# Reading a nanobody interface on a Treponema DUF6572 protein

Target, a DUF6572 domain-containing protein from Treponema (possibly one domain of it): MSVNQTKVIDGIAYDEESKKICLLLSDHLDWSNEYDHLKLLQDKLNTYAYYIQTKQYEKQYSEKEILQALIEIHFKYDISKTVEKFLQVAQDNFGEAGILIECHIEE

Starting nanobody (VHH): QVQLVESGGGSAQPGGSLRLSCAVSGSGFRVDRMGWFRQAPGKQRELVARILTAFGVTNYADSVKGRFTISRDNGWNTVYLQSNSLKPEDSAVYYCNVEVRKGKSPETADYWGQGTQVTVSS

The two are predicted to dock like this:
Amino acid sequence: MSVNQTKVIDGIAYDEESKKICLLLSDHLDWSNEYDHLKLLQDKLNTYAYYIQTKQYEKQYSEKEILQALIEIHFKYDISKTVEKFLQVAQDNFGEAGILIECHIEE
Amino acid sequence: QVQLVESGGGSAQPGGSLRLSCAVSGSGFRVDRMGWFRQAPGKQRELVARILTAFGVTNYADSVKGRFTISRDNGWNTVYLQSNSLKPEDSAVYYCNVEVRKGKSPETADYWGQGTQVTVSS
Repeated sequence: MSVNQTKVIDGIAYDEESKKICLLLSDHLDWSNEYDHLKLLQDKLNTYAYYIQTKQYEKQYSEKEILQALIEIHFKYDISKTVEKFLQVAQDNFGEAGILIECHIEE
Repeated sequence: QVQLVESGGGSAQPGGSLRLSCAVSGSGFRVDRMGWFRQAPGKQRELVARILTAFGVTNYADSVKGRFTISRDNGWNTVYLQSNSLKPEDSAVYYCNVEVRKGKSPETADYWGQGTQVTVSS
């Protein structure tokens, strides 16, 4: 599962220590078509935000205390400054809804 | 209900300029993408320029790069197309297109304007 499947949550986990629900977002695409790639990422992030805000995770985690929702984006390729600014805007918007975004670059 | 009102079309001489505008009205939606498309007689509708709402990332057709500029107002209520160095082959009906989401739903819908004619004399 990856960023090209914009209607799918790629993975979900609960962290007992921090009491966070963590949604994994895999991004395997290079940046040769930056606009189309960012459009996919925008669409997928909106799917994730909807999933979180409608609390669909409660089907599996109804007994867990959840203090924070986190979206972890795992990029296969390095991101440009344009992509960094895109993610900052997304973080600003999602932060108002109590959702954090973290980014990780694969090696 | 989303409504689109295009303006700014008309006639120009080669090398001239026109500024197209598209006002997006309605409530209860978020705009994900705005764009301009065009269609000349006997041809398929083609992308001219588009812009994503997140940070304003843009994309242009090769035929207009360096001559046309897409932009928008701060509230994403109006999208513009500054069309410079116009050529007879730019003559077409230009359509505004927006992609929107209602509320927080991930489902999107495309809306199209009625079109505005651009005619560049040959």

The site is mostly helical. One stretch of the target supplies Y35, D36, L38, K39, Q42, D43, N46 and Y50, another runs from T82 to F94, and K7 lies on a loop. Numbering is sequential along each chain and follows no antibody scheme.

Nothing here is measured: a model predicts each structure, and its rating of the interface decides each outcome. Every candidate carries substitutions in the nanobody and is compared with the template, the best design so far.

## 1. L52W, F55Q and R101Q

In CDR2, L52 rests on target Y35, L38 and K39, and F55 on target T82, K85 and F86. In CDR3, R101 lies against target N46. What happens when all three change?

The modelled interface deteriorates sharply, and no reliable pose remains. Tryptophan adds bulk and glutamine removes an aromatic surface, but the blame cannot be divided among the three.

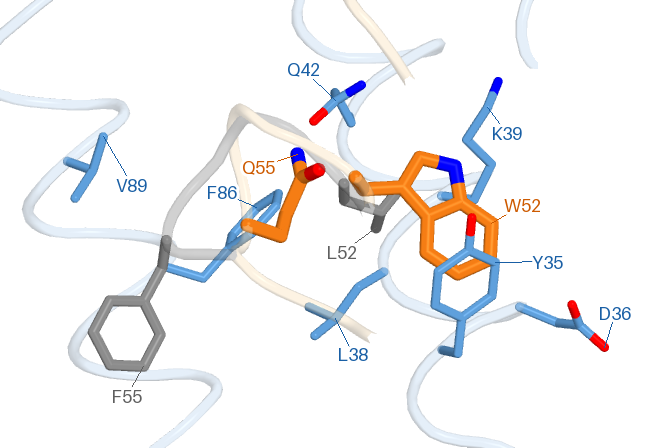
L52W and F55Q overlaid on the template's pose near target Y35, L38, K39 and F86, with old side chains gray, new ones orange and target residues blue. The close-ups each come from a single predicted structure, whose polar contacts are dashed; some don't hold up in repeat predictions, and the text doesn't count them.

## 2. R33M, R50Y and E99S

R33 in CDR1 grazes target Y35 and K39. R50 in CDR2 packs against target Y35 and forms a salt bridge with target D36, while E99 in CDR3 pairs with target K39. How do neutral replacements fare?

The calculation strongly disfavors them and cannot place the nanobody with confidence. Removing two salt bridges at once is a plausible cause.

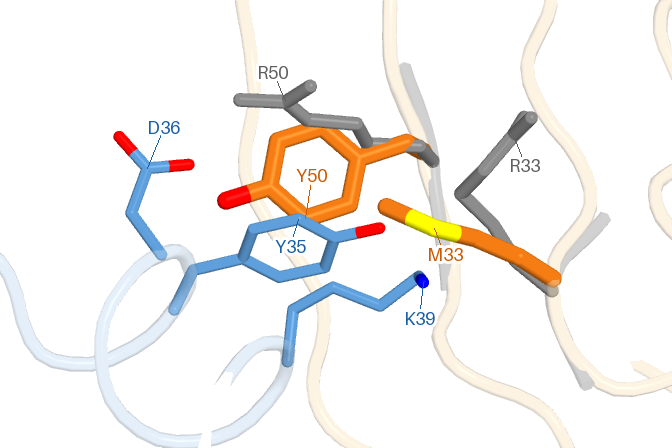
R50Y and R33M overlaid on the template's pose beside target Y35, D36 and K39.

## 3. R33N, I51R and L52Q

R33 and CDR2's I51 only brush target Y35, whereas L52 packs firmly against it and target L38 and K39. What do these three polar replacements do?

The candidate is far less likely to bind, by the model, and has no dependable pose. Glutamine may suit the largely nonpolar surface under position 52 poorly, though either other substitution could contribute.

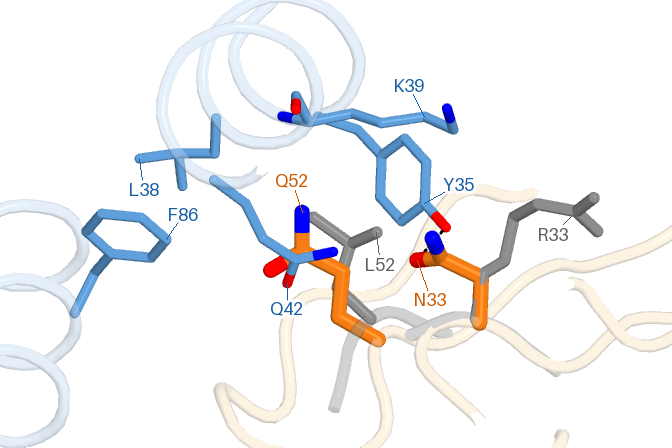
L52Q and R33N with target Y35, L38, K39, Q42 and F86.

## 4. L52S and S105T

L52 covers target Y35, L38 and K39, and S105 in CDR3 has slight contact with target Y50. What follows from shrinking one and enlarging the other?

By the score, the result is greatly inferior, with its docking uncertain. Serine gives up most of leucine's nonpolar surface, making it the likelier culprit.

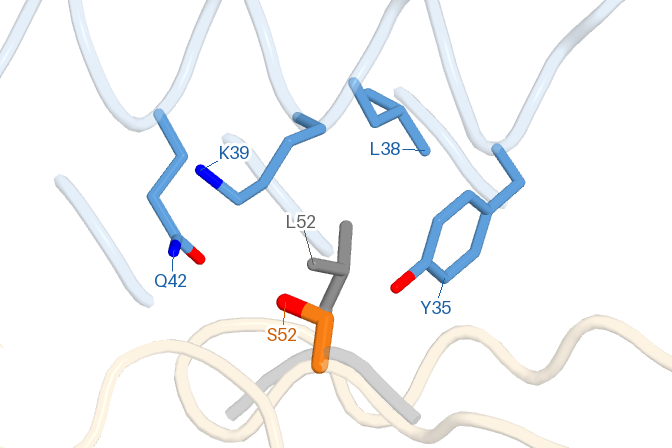
L52S overlaid on the template's pose near target Y35, L38, K39 and Q42.

## 5. R101F

R101 reaches from CDR3 to lie against target N46. How does an aromatic ring do in its place?

The modelled interface deteriorates severely, and the model settles on no clear pose. This substitution alone is responsible. A broad, rigid ring may fit badly beside the target's polar Q42, D43 and N46.

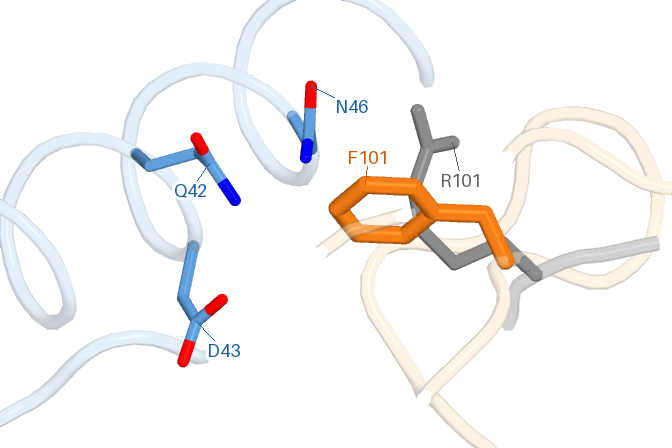
R101F overlaid on the template's pose beside target Q42, D43 and N46.

## 6. I51P, N59G and E107L

In CDR2, I51 skims target Y35 and N59 packs against it. E107 in CDR3 just reaches target K7. What is the effect of proline, glycine and leucine here?

The combination is heavily disfavored by the calculation, which yields no trustworthy pose. Proline and glycine could distort the backbone around CDR2, and leucine removes a negative charge near the target lysine.

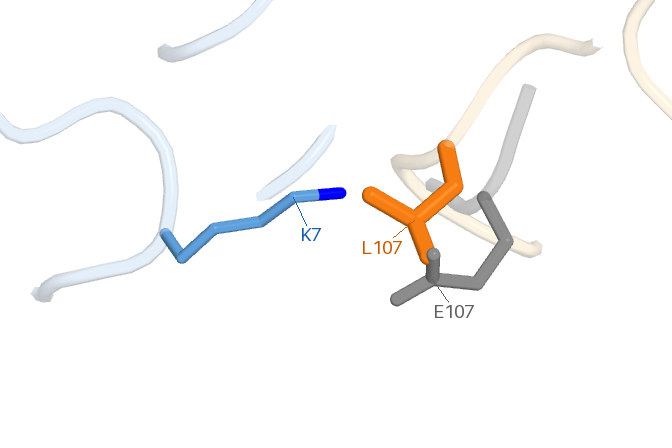
E107L overlaid on the template's pose next to target K7.

## 7. D32Y, G103L and K104Y

D32 in CDR1 has a backbone hydrogen bond with target Q42 and sits near the like-charged target D43. In CDR3, G103 makes no lasting contact and K104 leans on target Q53. How does the model respond to three large uncharged side chains?

It finds binding much less likely and leaves the pose unresolved. Crowding or altered loop shapes could be responsible.

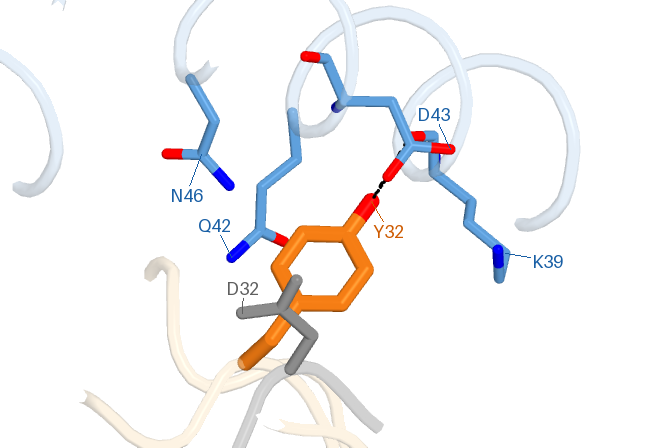
D32Y with target K39, Q42, D43 and N46.

## 8. T53N

T53 in CDR2 makes only glancing contact with target Q42. What does exchanging one small polar residue for another do?

The candidate is inferior by the score. N53 holds no consistent contact, and the nanobody's D32 loses its hydrogen bond with target Q42. Threonine may help shape the neighboring loops despite touching so little.

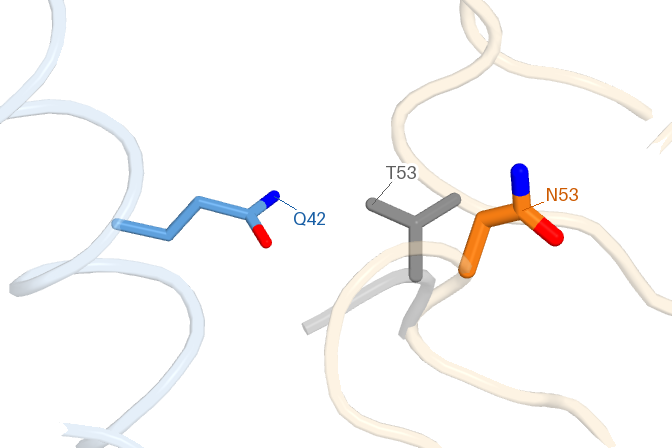
T53N beside target Q42.

## 9. R33E, K104G and P106V

R33 grazes target Y35 and K39, and K104 leans on target Q53. P106 in CDR3 packs against target Y50 and has a backbone hydrogen bond with target K7. What comes of changing all three?

The modelled interface improves, and this candidate becomes the template. E33 packs against target Y35 and K39, hydrogen-bonding to the first and forming a salt bridge with the second. G104 makes a backbone hydrogen bond with target Y50. V106 keeps the packing on that tyrosine without the bond to K7, and the nanobody's F55 leaves target T82.

Turning repulsion from the target lysine into attraction probably helps, but the CDR3 substitutions may share the credit.

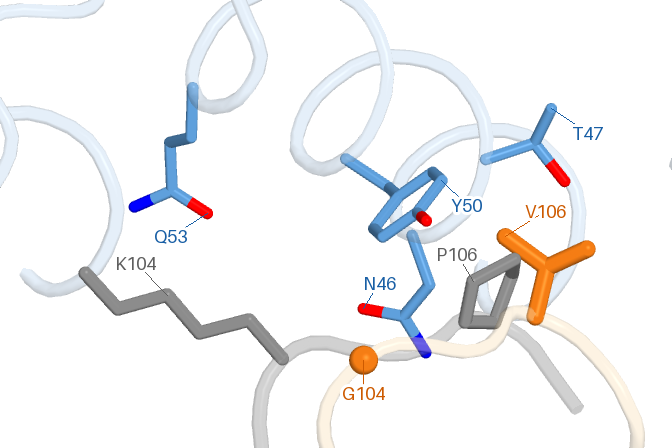
P106V and K104G with target N46, T47, Y50 and Q53.

## 10. A54K

In this template, A54 in CDR2 hardly touches target Q42 and V89. How does a long, charged side chain fare?

The calculation favors it, so A54K is carried forward. K54 packs against target N93, and the nanobody's L52 gains a backbone hydrogen bond with target Y35. The nanobody's D32 trades its hydrogen bond with target Q42 for packing. Lysine's reach to a polar residue beyond alanine's range is a likely reason for the gain.

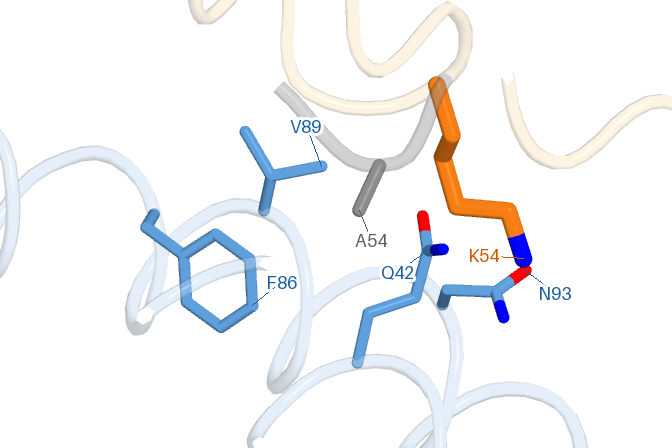
A54K with target Q42, F86, V89 and N93.

## 11. D32Y and V57A

D32 now packs against target Q42, still near target D43, while V57 in CDR2 contacts target Y35, L38 and T82. What if the first grows and the second shrinks?

Binding becomes far less likely, by the model, and no firm pose emerges. Alanine offers less nonpolar surface, and tyrosine may crowd CDR1. Both D32Y candidates do badly, but neither tests it alone.

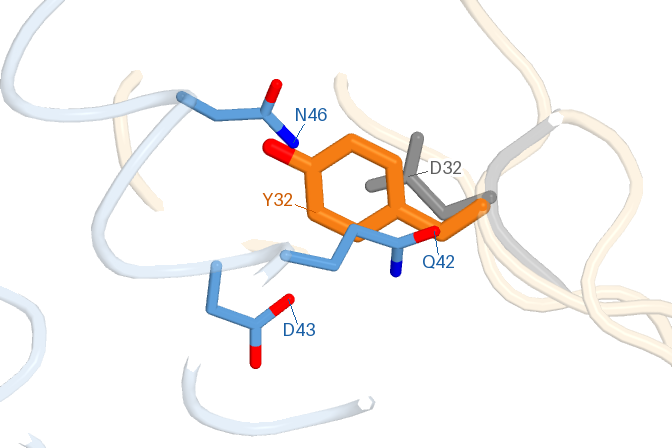
D32Y overlaid on the template's pose near target Q42, D43 and N46.

## 12. L52F

L52 has a backbone hydrogen bond with target Y35 and nestles against target Y35, L38 and K39. How does another hydrophobic residue compare?

Phenylalanine is far inferior by the score, and the placement becomes unreliable. Hydrophobicity alone seems insufficient, and size and shape probably matter too.

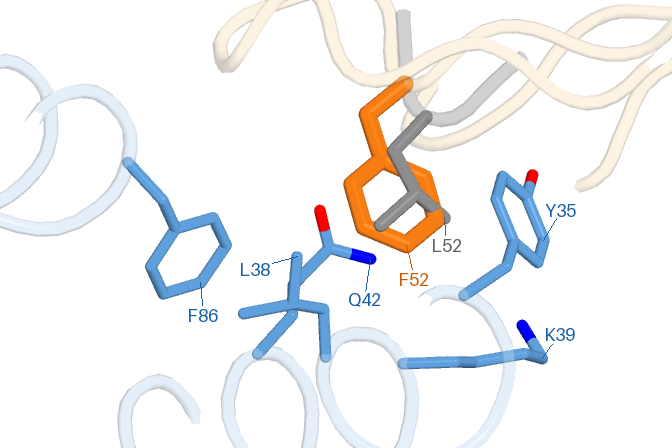
L52F among target Y35, L38, K39, Q42 and F86.

## 13. K54I, F55Y and R101L

K54 contacts target N93, F55 now lies on target Q42, F86, V89 and A90, and R101 meets target N46. What do two aliphatic residues and an added hydroxyl bring?

The modelled interface deteriorates, so the template stays. I54 occupies target Q42, F86, V89 and A90, Y55 sits on target K85, F86 and V89, and L101 still meets target N46. Hydrogen bonds appear elsewhere, including one from the nanobody's R30 to target N46, but its L52 loses the hydrogen bond with target Y35 and its V57 stops packing there.

Isoleucine seems to displace the ring at 55, perhaps loosening CDR2's hold on target Y35.

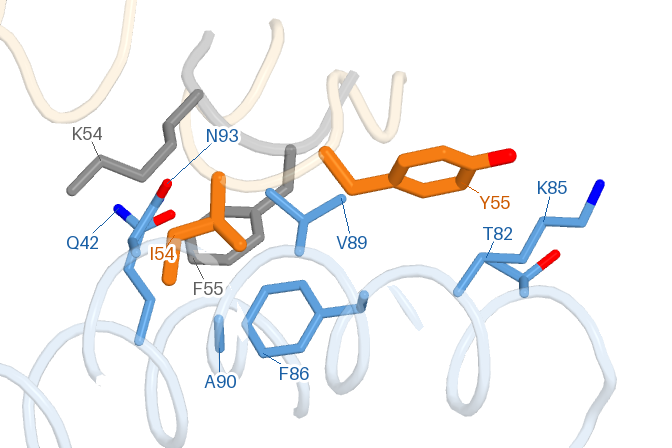
F55Y and K54I with target Q42, K85, F86, V89, A90 and N93.

## 14. R50G, L52I and E107Q

R50 packs on target Y35 and pairs with target D36, L52 covers target Y35, L38 and K39, and E107 now forms a salt bridge with target K7. What happens when two charges go and leucine becomes its isomer?

The calculation disfavors this by a wide margin. I52 keeps the packing partners but lacks the backbone hydrogen bond, G50 scarcely reaches target Y35, and Q107 has no stable contact. The two lost salt bridges may matter most, though isoleucine is not cleared.

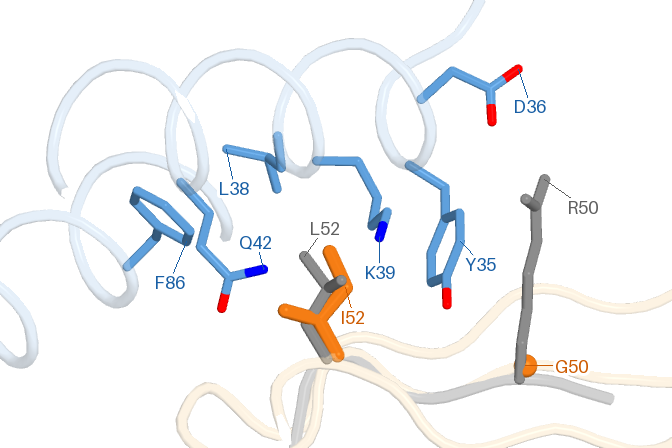
L52I and R50G with target Y35, D36, L38, K39, Q42 and F86.

## 15. D32K and E99L

Both D32 and E99 sit near the acidic target D43. D32 also packs on target Q42, and E99 pairs with target K39. What is the result of replacing both acids?

The modelled interface deteriorates drastically, leaving no credible pose. Any relief from repulsion may be outweighed by losing E99's salt bridge and bringing a positive charge near target K39.

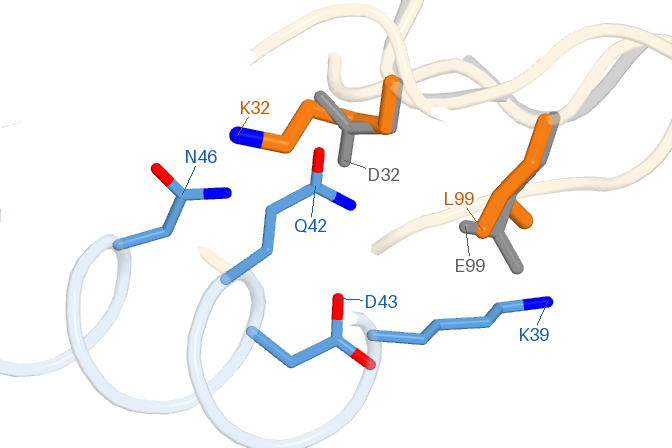
D32K and E99L overlaid on the template's pose near target K39, Q42, D43 and N46.

## 16. D32N and F55Y

D32 rests on target Q42 near target D43, and F55 covers target Q42, F86, V89 and A90. How do an amide and an extra hydroxyl perform?

This candidate is superior by the score and becomes the template. N32 only lightly touches target Q42, D43 and N46, Y55 keeps all of phenylalanine's partners, and the nanobody's G104 regains a backbone hydrogen bond with target Y50.

Asparagine may ease repulsion without adding bulk, and the ring stays in place, unlike in candidate 13. Neither substitution can be credited separately.

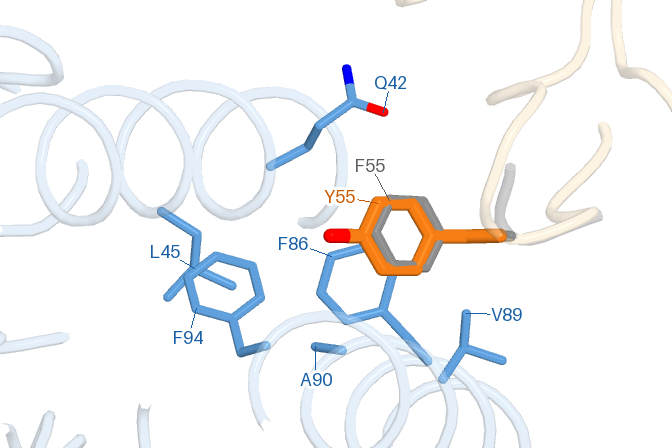
F55Y with target Q42, L45, F86, V89, A90 and F94.

## 17. Y55H

Y55 lies across target Q42, F86, V89 and A90. What does a smaller, more polar ring do there?

By the model, the nanobody becomes much less likely to bind. H55 keeps those partners and even hydrogen-bonds to the backbone of target F86, while the nanobody's K54 loses contact with target N93. The contacts hardly explain so large a drop, but histidine may cover this mostly nonpolar patch less well.

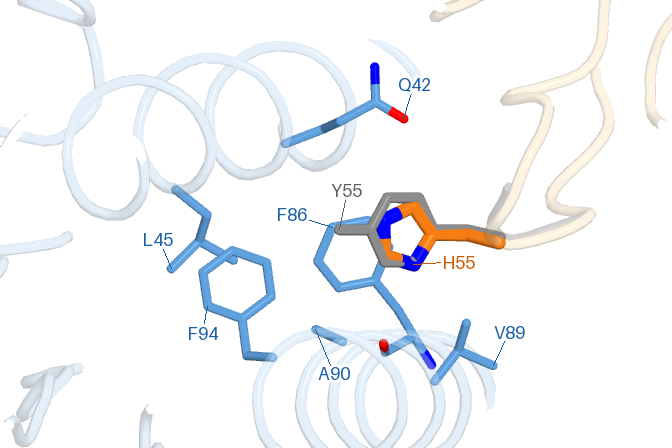
Y55H with target Q42, L45, F86, V89, A90 and F94.

## 18. L52S

L52 still contacts target Y35, L38 and K39, with a backbone hydrogen bond to Y35. How does serine fare on its own in this template?

It is strongly disfavored, and the calculation finds no convincing pose. With both serine and phenylalanine doing badly alone, the position appears to need a mid-sized nonpolar side chain.

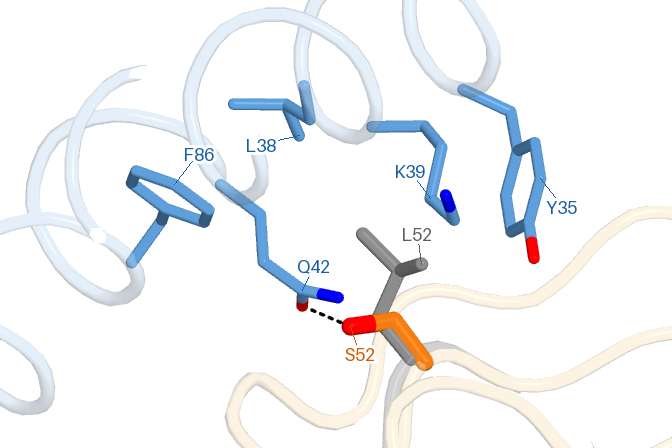
L52S among target Y35, L38, K39, Q42 and F86.

## 19. T58W and E107W

T58 in CDR2 skims target Y35, and E107 now only brushes target K7. What do tryptophans do at these peripheral positions?

The candidate is markedly inferior by the score. W58 still makes little contact. W107 packs against target K7, but the backbone hydrogen bonds from the nanobody's G104 to target Y50 and from its V106 to target K7 vanish. The added bulk may push CDR3 out of position.

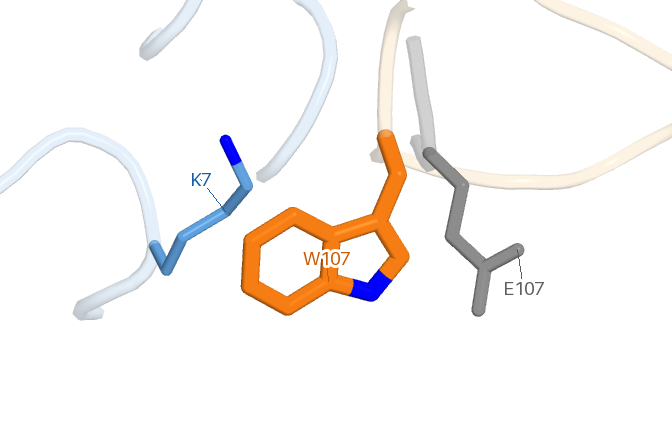
E107W beside target K7.

## What the predictions favor

The best design overall is candidate 16, which carries D32N, R33E, A54K, F55Y, K104G and P106V. Its modelled interface is confident and far superior to the starting one.

Final nanobody: QVQLVESGGGSAQPGGSLRLSCAVSGSGFRVNEMGWFRQAPGKQRELVARILTKYGVTNYADSVKGRFTISRDNGWNTVYLQSNSLKPEDSAVYYCNVEVRKGGSVETADYWGQGTQVTVSS

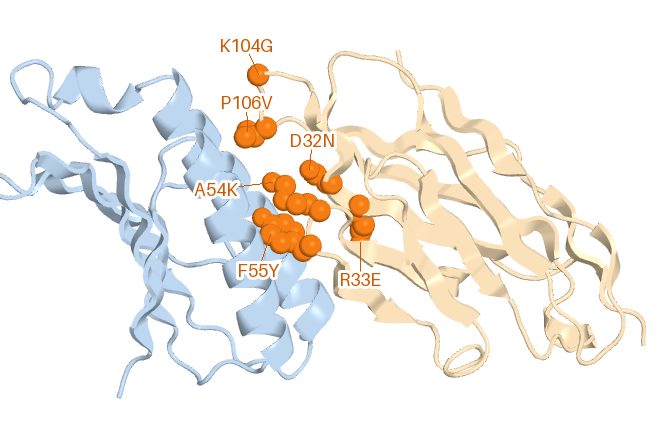
The final complex, with the target pale blue, the nanobody pale orange and the side chains that differ from the start as orange spheres.

The predictions favor a binder that surrounds target Y35 and its neighbors L38 and K39. Leucine at nanobody position 52 is the best-supported requirement, with V57 and N59 packing alongside. Charges complement the target: R50 pairs with target D36, E99 pairs with target K39, and E33 lies against that lysine while hydrogen-bonding to target Y35. The evidence for these charges comes from combined substitutions.

On the target's F86, V89 and A90, the model prefers tyrosine or phenylalanine at position 55, with lysine at 54 reaching target N93. Near target D43, the best design has a small neutral amide at 32. In CDR3, R101 rests on target N46, while G104 and V106 hold target Y50 and K7 through backbone hydrogen bonds and valine packing.

The calculation argues against serine or phenylalanine at 52, asparagine at 53, histidine at 55 and phenylalanine at 101. Less directly, it warns against removing the salt bridges at 50 and 99 or adding bulk at 32 and the interface's edges. A new contact offers little predicted benefit when it disturbs those already in place.